The target is the 1,4-alpha-glucan branching enzyme from Bacteria, and the sequence shown may be only one domain of it.

Target sequence: MAQANKITDHDRIRRWAEERGGRPARVRDTAGRGGGGVLRFDFQEKDEALEEIPWDEFFRIFDENKLALLEQDETASGKTSRFSKFVNR

Starting binder, a 94-residue minibinder: KKLGLSPIEIDLFLDDDGIIEFLDENGNVLNVISKEEAVKNIELFFKKLTKAAKSLVDKENKEPKISEEAMKEIADALKEGKLSQISVLFPYYN

Every structure and every effect described here is computed by a structure prediction model that judges the interface, and none of it is confirmed by experiment.

Is the variant carrying E9Q, D11H and D15N predicted to bind the target more strongly? No, it is predicted to bind far more weakly, so the starting design remains the working design. There, the binder's Glu9 and Asp11 both form salt bridges with the target's Lys85, Asp11 also packs against Phe83 and Lys85, and Asp15 packs against Thr75. In the variant the model can't place the binder reliably, so no new contacts can be read. Glutamine and asparagine are uncharged and histidine is mostly so, and a likely cost is the loss of negative charge facing Lys85. The three substitutions come together, so their shares can't be separated.

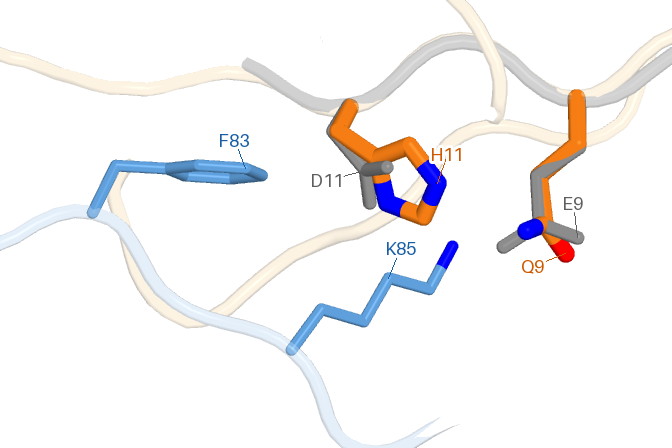
Close-up of E9Q and D11H, with the variant laid onto the earlier design's pose, the old side chains in gray, the new ones in orange, and the target's Phe83 and Lys85 in blue. The close-ups each come from a single predicted structure, whose polar contacts are dashed; some don't hold up in repeat predictions, and the text doesn't count them.

I hope you don't mind my asking, but do D17S and V32S together reduce how well the binder holds onto the target? Yes, the predicted hold is reduced, and the working design stays as it is. Its Asp17 hydrogen-bonds to the target's Ser77 and forms a salt bridge with Lys79. Ser17 keeps only a hydrogen bond, now to Lys79. Val32 makes slight contact with Ala76, and Ser32 makes no steady contact at all. Elsewhere, the binder's Val29 gains packing against Ala2, which doesn't make up the difference. Serine has no charge to offer a lysine, which may be part of the loss.

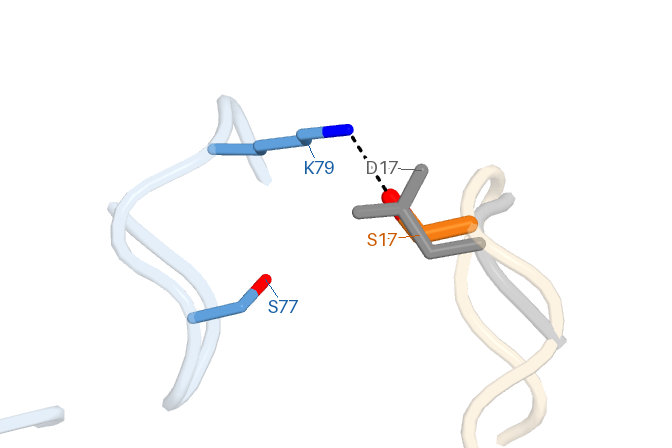
Close-up of D17S, with the target's Ser77 and Lys79 drawn.

Is the combination of D15K, L23F and V29A deleterious to binding of the target? Yes, strongly so by prediction, and none of the three is kept. In the working design, Asp15 packs against the target's Thr75, Leu23 packs against Phe83, and Val29 lies only loosely against Ala2, Gln72 and Ala76. The variant has no dependable predicted placement, so what Lys15, Phe23 and Ala29 would touch is unknown. Phenylalanine is bulkier than leucine and may not fit the space beside Phe83, but the other two substitutions could be just as responsible.

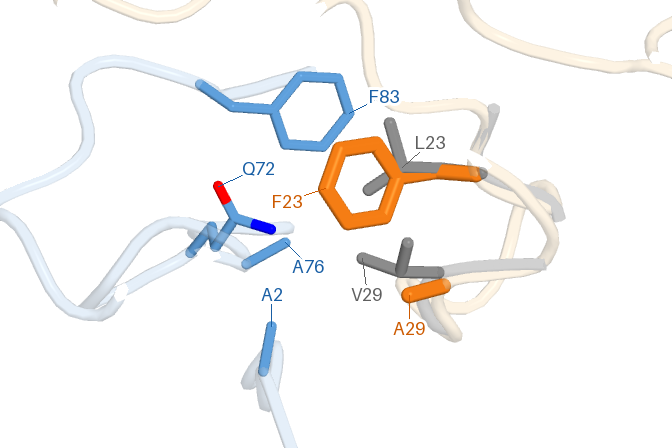
Close-up of L23F and V29A, with the variant laid onto the earlier design's pose and the target's Ala2, Gln72, Ala76 and Phe83 drawn.

For the variant that pairs D17Q with L23W, does the change help or hurt? It hurts, and the predicted loss is large, so the working design is unchanged. The substitutions replace Asp17, with its hydrogen bond to the target's Ser77 and salt bridge to Lys79, and Leu23, with its packing against Phe83. Again the model gives no trustworthy position for the new side chains. Glutamine is polar but uncharged, so it can't restore the salt bridge, and tryptophan is much larger than leucine. Either could matter, and this pair doesn't show which does.

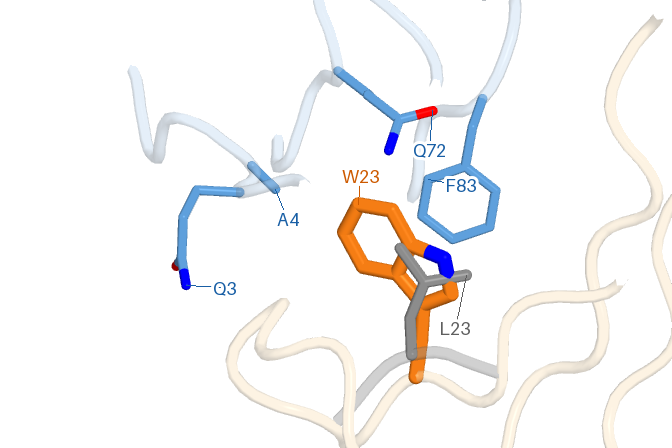
Close-up of L23W, with the target's Gln3, Ala4, Gln72 and Phe83 drawn.

Is the variant with D17R, E21G and L23F predicted to bind the target more strongly? No, it appears to bind far more weakly, and the working design carries on without these substitutions. Besides the contacts of Asp17 and Leu23, this variant gives up those of Glu21, which hydrogen-bonds to the target's Gln72 and to the backbone of Ala76 and packs against Thr75 and Ala76. The replacements have no reliable predicted pose. Arginine carries the same charge as Lys79, and glycine has no side chain with which to replace glutamate's contacts, so both are plausible sources of the loss.

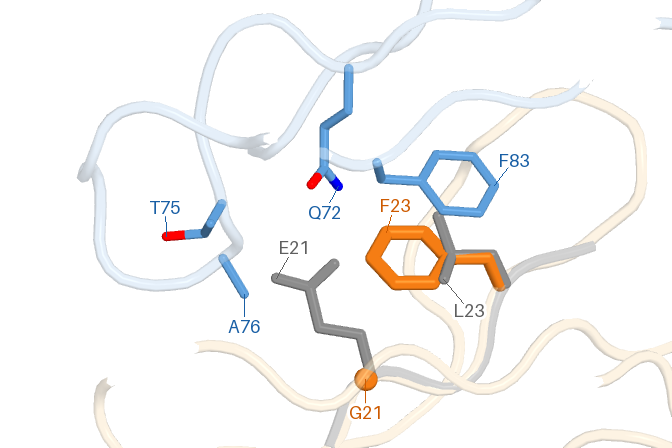
Close-up of E21G and L23F, with the variant laid onto the earlier design's pose and the target's Gln72, Thr75, Ala76 and Phe83 drawn.

I hope you don't mind my asking again, but do F13Y, D15A and I86H together reduce how well the binder holds onto the target? No, the predicted hold becomes firmer, and all three substitutions are carried into the working design. Tyr13 keeps the packing of Phe13 against the target's Arg82 and Phe83 and adds a hydrogen bond to the backbone of Arg82. Ala15 only grazes Thr75, where Asp15 packs against it, and residue 86 has no steady target contact before or after. The gain comes even though Asp17 loses its salt bridge with Lys79 and Glu21 its packing against Ala76. Tyrosine's added hydroxyl is a reasonable explanation, though the three changes aren't tested apart.

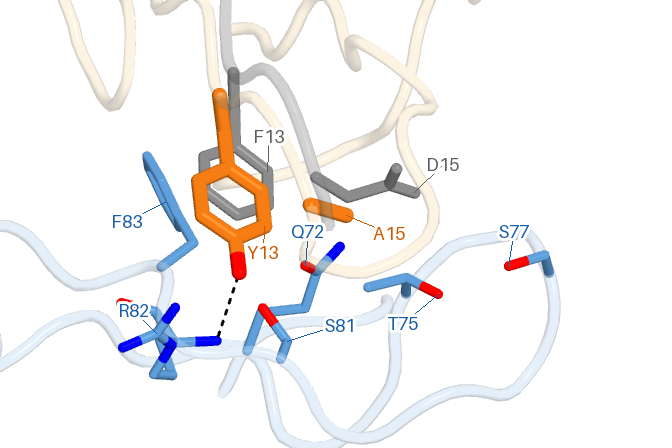
Close-up of F13Y and D15A, with the target's Gln72, Thr75, Ser77, Ser81, Arg82 and Phe83 drawn.

Is the pairing of Y13F with Q85G deleterious to binding of the target? Yes, markedly so in the prediction, and the working design keeps Tyr13 and Gln85. Phe13 still packs against the target's Arg82 and Phe83 but no longer hydrogen-bonds to the backbone of Arg82. Gln85 packs against Phe83 and hydrogen-bonds to the backbone of Ser84, while Gly85 has no steady contact. Glycine lacks a side chain to do either job, which probably contributes, but the loss belongs to the pair.

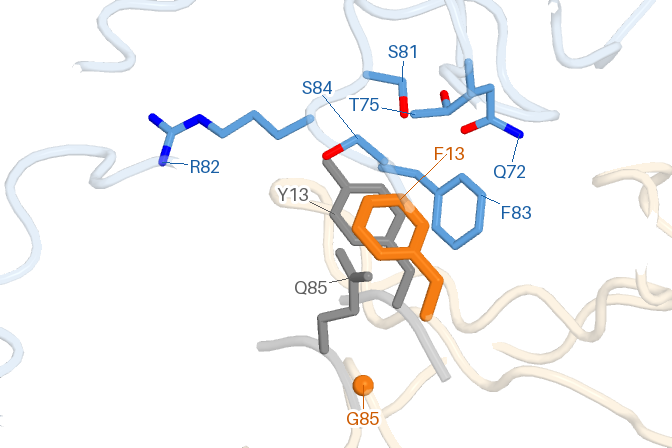
Close-up of Y13F and Q85G, with the target's Gln72, Thr75, Ser81, Arg82, Phe83 and Ser84 drawn.

On its own, does D58G help or hurt? Neither: predicted binding is about the same, and the substitution is not adopted. Asp58 sits in a loop with no steady contact to the target, and Gly58 has none either. With nothing at the interface altered at this position, a neutral result is what one would expect.

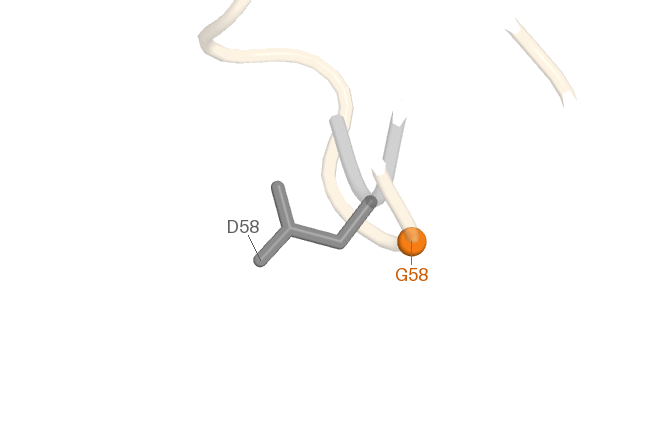
Close-up of D58G, where no target residue is close enough to be drawn.

Is the variant with E21K and V29I predicted to bind the target more strongly? No, it is predicted to bind far more weakly, and the working design stands. Its Glu21 hydrogen-bonds to the target's Gln72 and to the backbone of Ala76 and packs against Thr75, while Val29 packs against Ala76. The model finds no dependable pose for Lys21 or Ile29. Lysine reverses glutamate's charge, so it may be unable to take over the same contacts, though Ile29 can't be excluded as a contributor.

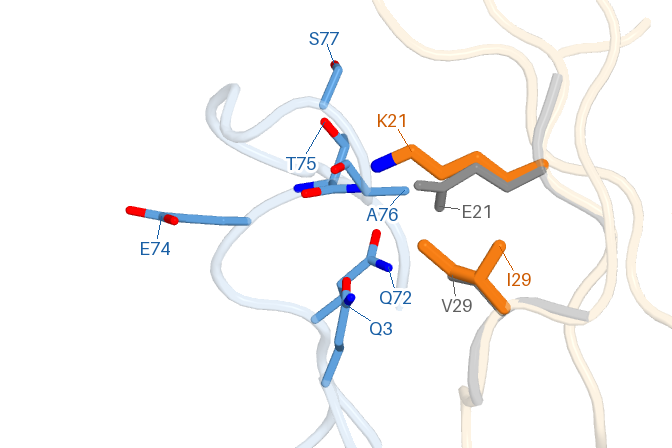
Close-up of E21K and V29I, with the variant laid onto the earlier design's pose and the target's Gln3, Gln72, Glu74, Thr75, Ala76 and Ser77 drawn.

If it isn't too much to ask, do K65V and S84K reduce how well the binder holds onto the target? No, the hold is predicted to become firmer, and both substitutions join the working design. Ser84 has no steady target contact, whereas Lys84 forms a salt bridge with the target's Glu45. Residue 65 touches nothing on the target as lysine or as valine. The attraction between opposite charges at Lys84 and Glu45 is the likelier source of the gain, but K65V comes along with it and may have a part.

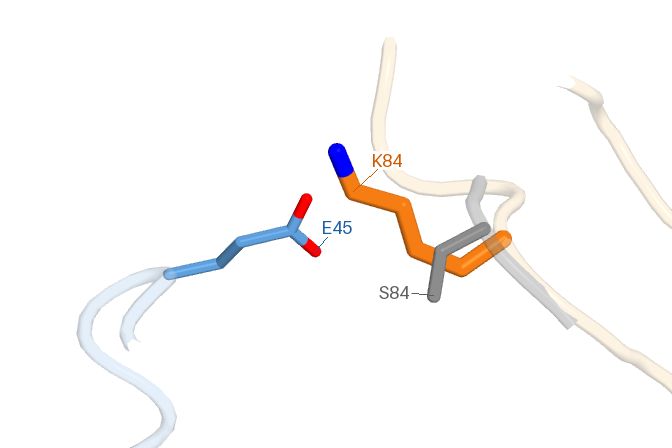
Close-up of S84K, with the target's Glu45 drawn.

Are Y13F and K84S, made together, deleterious to binding of the target? Yes, the variant is predicted to bind more weakly, and the working design retains Tyr13 and Lys84. Phe13 keeps its packing against the target's Arg82 and Phe83 but loses the hydrogen bond to the backbone of Arg82, and Ser84 loses the salt bridge with Glu45. Ala15 gains packing against Thr75, which doesn't compensate. Both substitutions remove a polar or charged contact, and the loss may come from either or both.

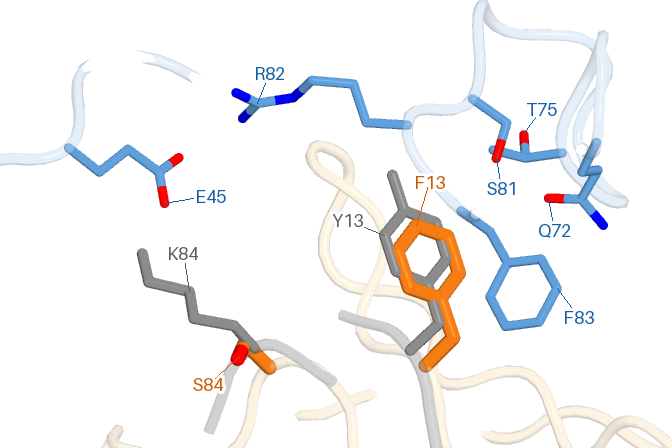
Close-up of Y13F and K84S, with the target's Glu45, Gln72, Thr75, Ser81, Arg82 and Phe83 drawn.

Tried alone, does E21Y help or hurt? It hurts, with a large predicted loss, and Glu21 stays in the working design. Here the effect belongs to a single position. Glu21's hydrogen bonds to the target's Gln72 and the backbone of Ala76, and its packing against Thr75, give way to a tyrosine the model can't place with confidence. Tyrosine is larger than glutamate and uncharged, so it is probably a poor stand-in at this spot.

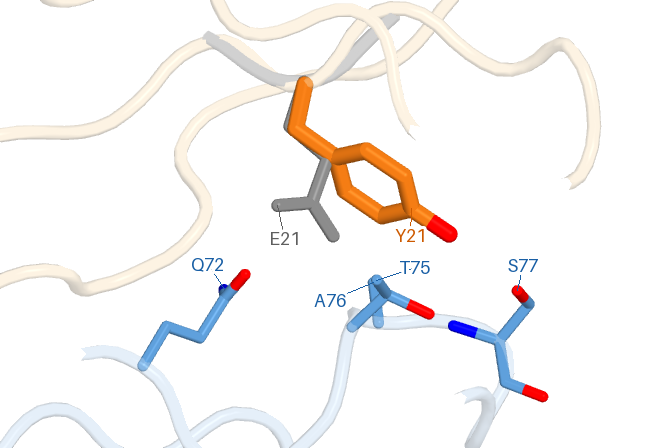
Close-up of E21Y, with the variant laid onto the earlier design's pose and the target's Gln72, Thr75, Ala76 and Ser77 drawn.

Is the V29F variant predicted to bind the target more strongly? No, it appears to bind more weakly, so Val29 remains. In the working design this loop residue packs against the target's Ala2 and Ala76. Phe29 still packs against Ala76 but loses Ala2, and the binder's Asp17 no longer packs against Lys79. The larger aromatic ring brings no added contact, and its bulk may be what disturbs the neighborhood.

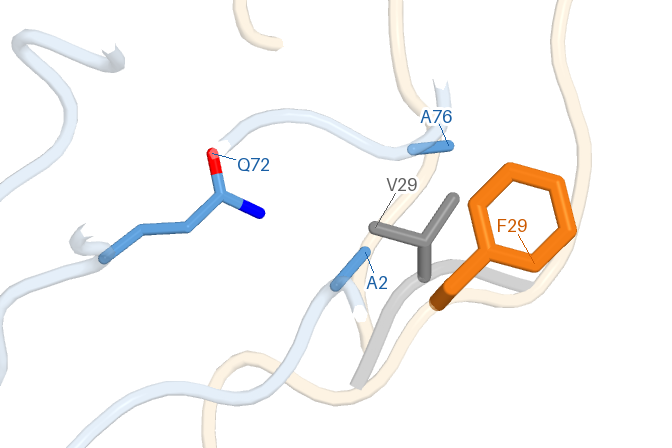
Close-up of V29F, with the target's Ala2, Gln72 and Ala76 drawn.

At the risk of asking too often, do E21H and V29L reduce how well the binder holds onto the target? Yes, the predicted hold is greatly reduced, and neither is kept. His21 retains the packing against the target's Thr75 and the hydrogen bond to the backbone of Ala76, but not the hydrogen bond to Gln72. Leu29 only brushes Ala76, where Val29 packs against both Ala2 and Ala76. Ala15 gains packing against Thr75, while Asp17 loses its packing against Lys79. Histidine lacks glutamate's full negative charge, which may matter, but the two substitutions can't be told apart here.

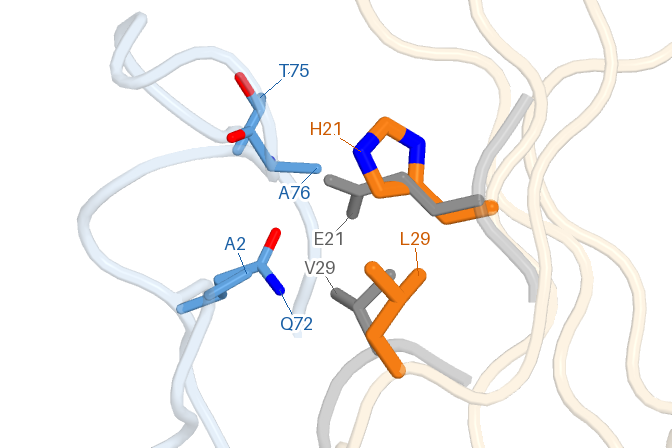
Close-up of E21H and V29L, with the target's Ala2, Gln72, Thr75 and Ala76 drawn.

Is K1N deleterious to binding of the target? No; it is predicted to be advantageous, and Asn1 enters the working design. Residue 1 lies in a loop and has no steady contact with the target as lysine or as asparagine. The contacts therefore don't explain the gain, and it is best taken as an observation without a known cause.

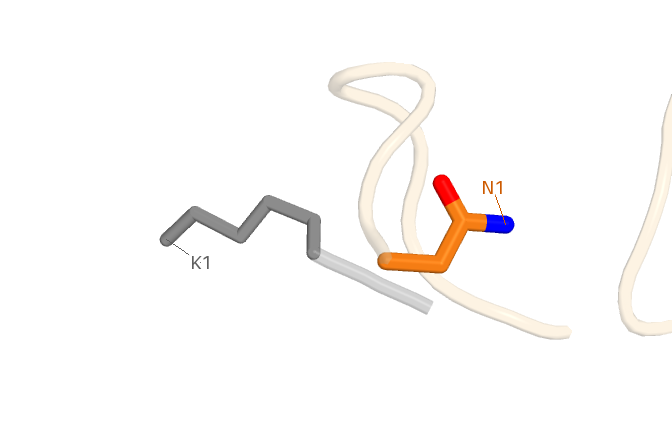
Close-up of K1N, with the old binder laid onto the new pose and no target residue close enough to be drawn.

Does E21N, by itself, help or hurt? It hurts, and by a wide margin in the prediction, so the working design keeps Glu21. Asn21 holds on to the hydrogen bond with the backbone of the target's Ala76 but loses both the hydrogen bond to Gln72 and the packing against Thr75. Asparagine is shorter than glutamate and uncharged, so it probably can't cover the same ground.

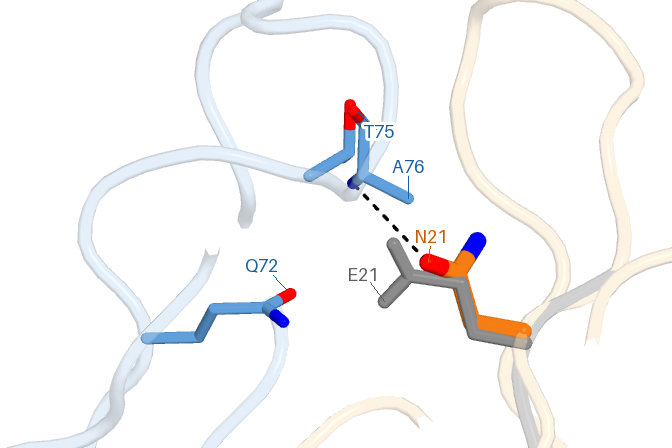
Close-up of E21N, with the target's Gln72, Thr75 and Ala76 drawn.

Is the A15V variant predicted to bind the target more strongly? No, it is predicted to bind far more weakly, and Ala15 stays. This is a useful puzzle, because Val15 packs against the target's Thr75 while Ala15 barely reaches it. More contact here goes with weaker predicted binding. Valine's extra bulk may crowd this spot, but the contacts alone don't settle the matter.

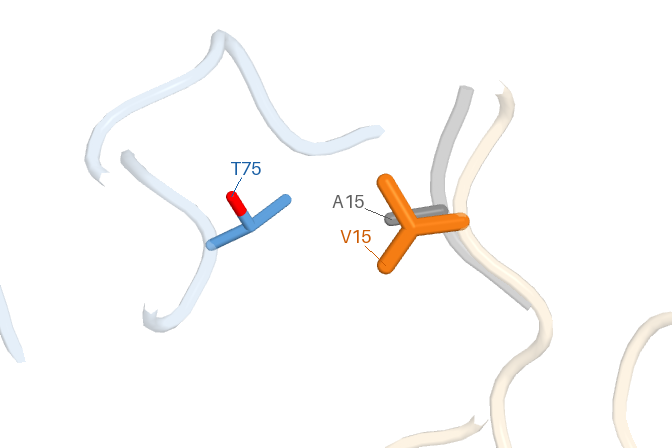
Close-up of A15V, with the target's Thr75 drawn.

The working design at this point is the best of all those tried. It differs from the starting design by K1N, F13Y, D15A, K65V, S84K and I86H, and it is predicted to bind far more strongly than the start.

Final binder: NKLGLSPIEIDLYLADDGIIEFLDENGNVLNVISKEEAVKNIELFFKKLTKAAKSLVDKENKEPVISEEAMKEIADALKEGKLKQHSVLFPYYN

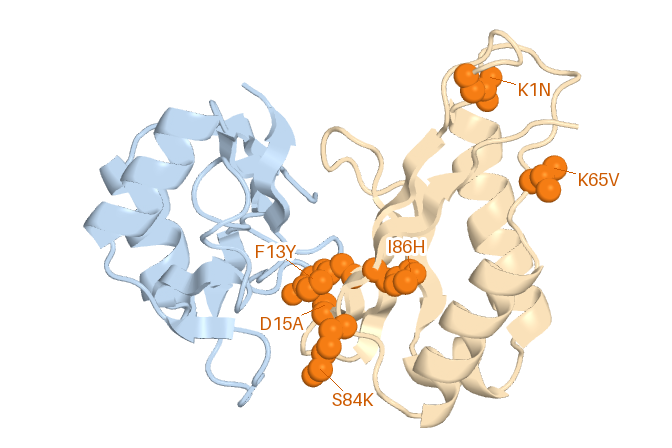
The whole final complex, with the target in pale blue, the binder in pale orange, and the side chains that differ from the start shown as orange spheres.

What does this target want from a binder? The predictions favor acidic side chains facing its basic residues: Glu9 and Asp11 toward Lys85, and Asp16 toward Arg82. The variant that changes both Glu9 and Asp11 loses heavily, but always with D15N alongside. Asp17 also looks worth keeping, since every variant that replaces it scores worse, though always with other substitutions. Its salt bridge with Lys79 doesn't seem essential, because the working design improves while losing it.

The clearest lesson is at position 21. Glutamate suits it, and tyrosine and asparagine each bring a large predicted loss when tried alone; glycine, lysine and histidine do no better in combination. Keeping the hydrogen bond to the backbone of Ala76 isn't enough, as Asn21 shows.

Around Phe83, the predictions favor an aromatic residue with a hydroxyl at position 13, leucine at 23 and glutamine at 85. The evidence for each comes from combined changes, so it is suggestive only. Position 29 prefers a modest side chain such as valine, since phenylalanine alone weakens the prediction. Position 15 favors small alanine over valine, even though valine touches more of the target.

A lysine at position 84 can reach Glu45 and seems helpful, although it arrives with K65V and its salt bridge isn't among the firm contacts of the final model. Away from the interface, D58G changes little while K1N helps for no visible reason, so distance from the target doesn't guarantee a neutral result. Above all, the predictions advise against trading away the acidic residues, against adding bulk at positions 15 and 29, and against judging a substitution by its number of contacts alone.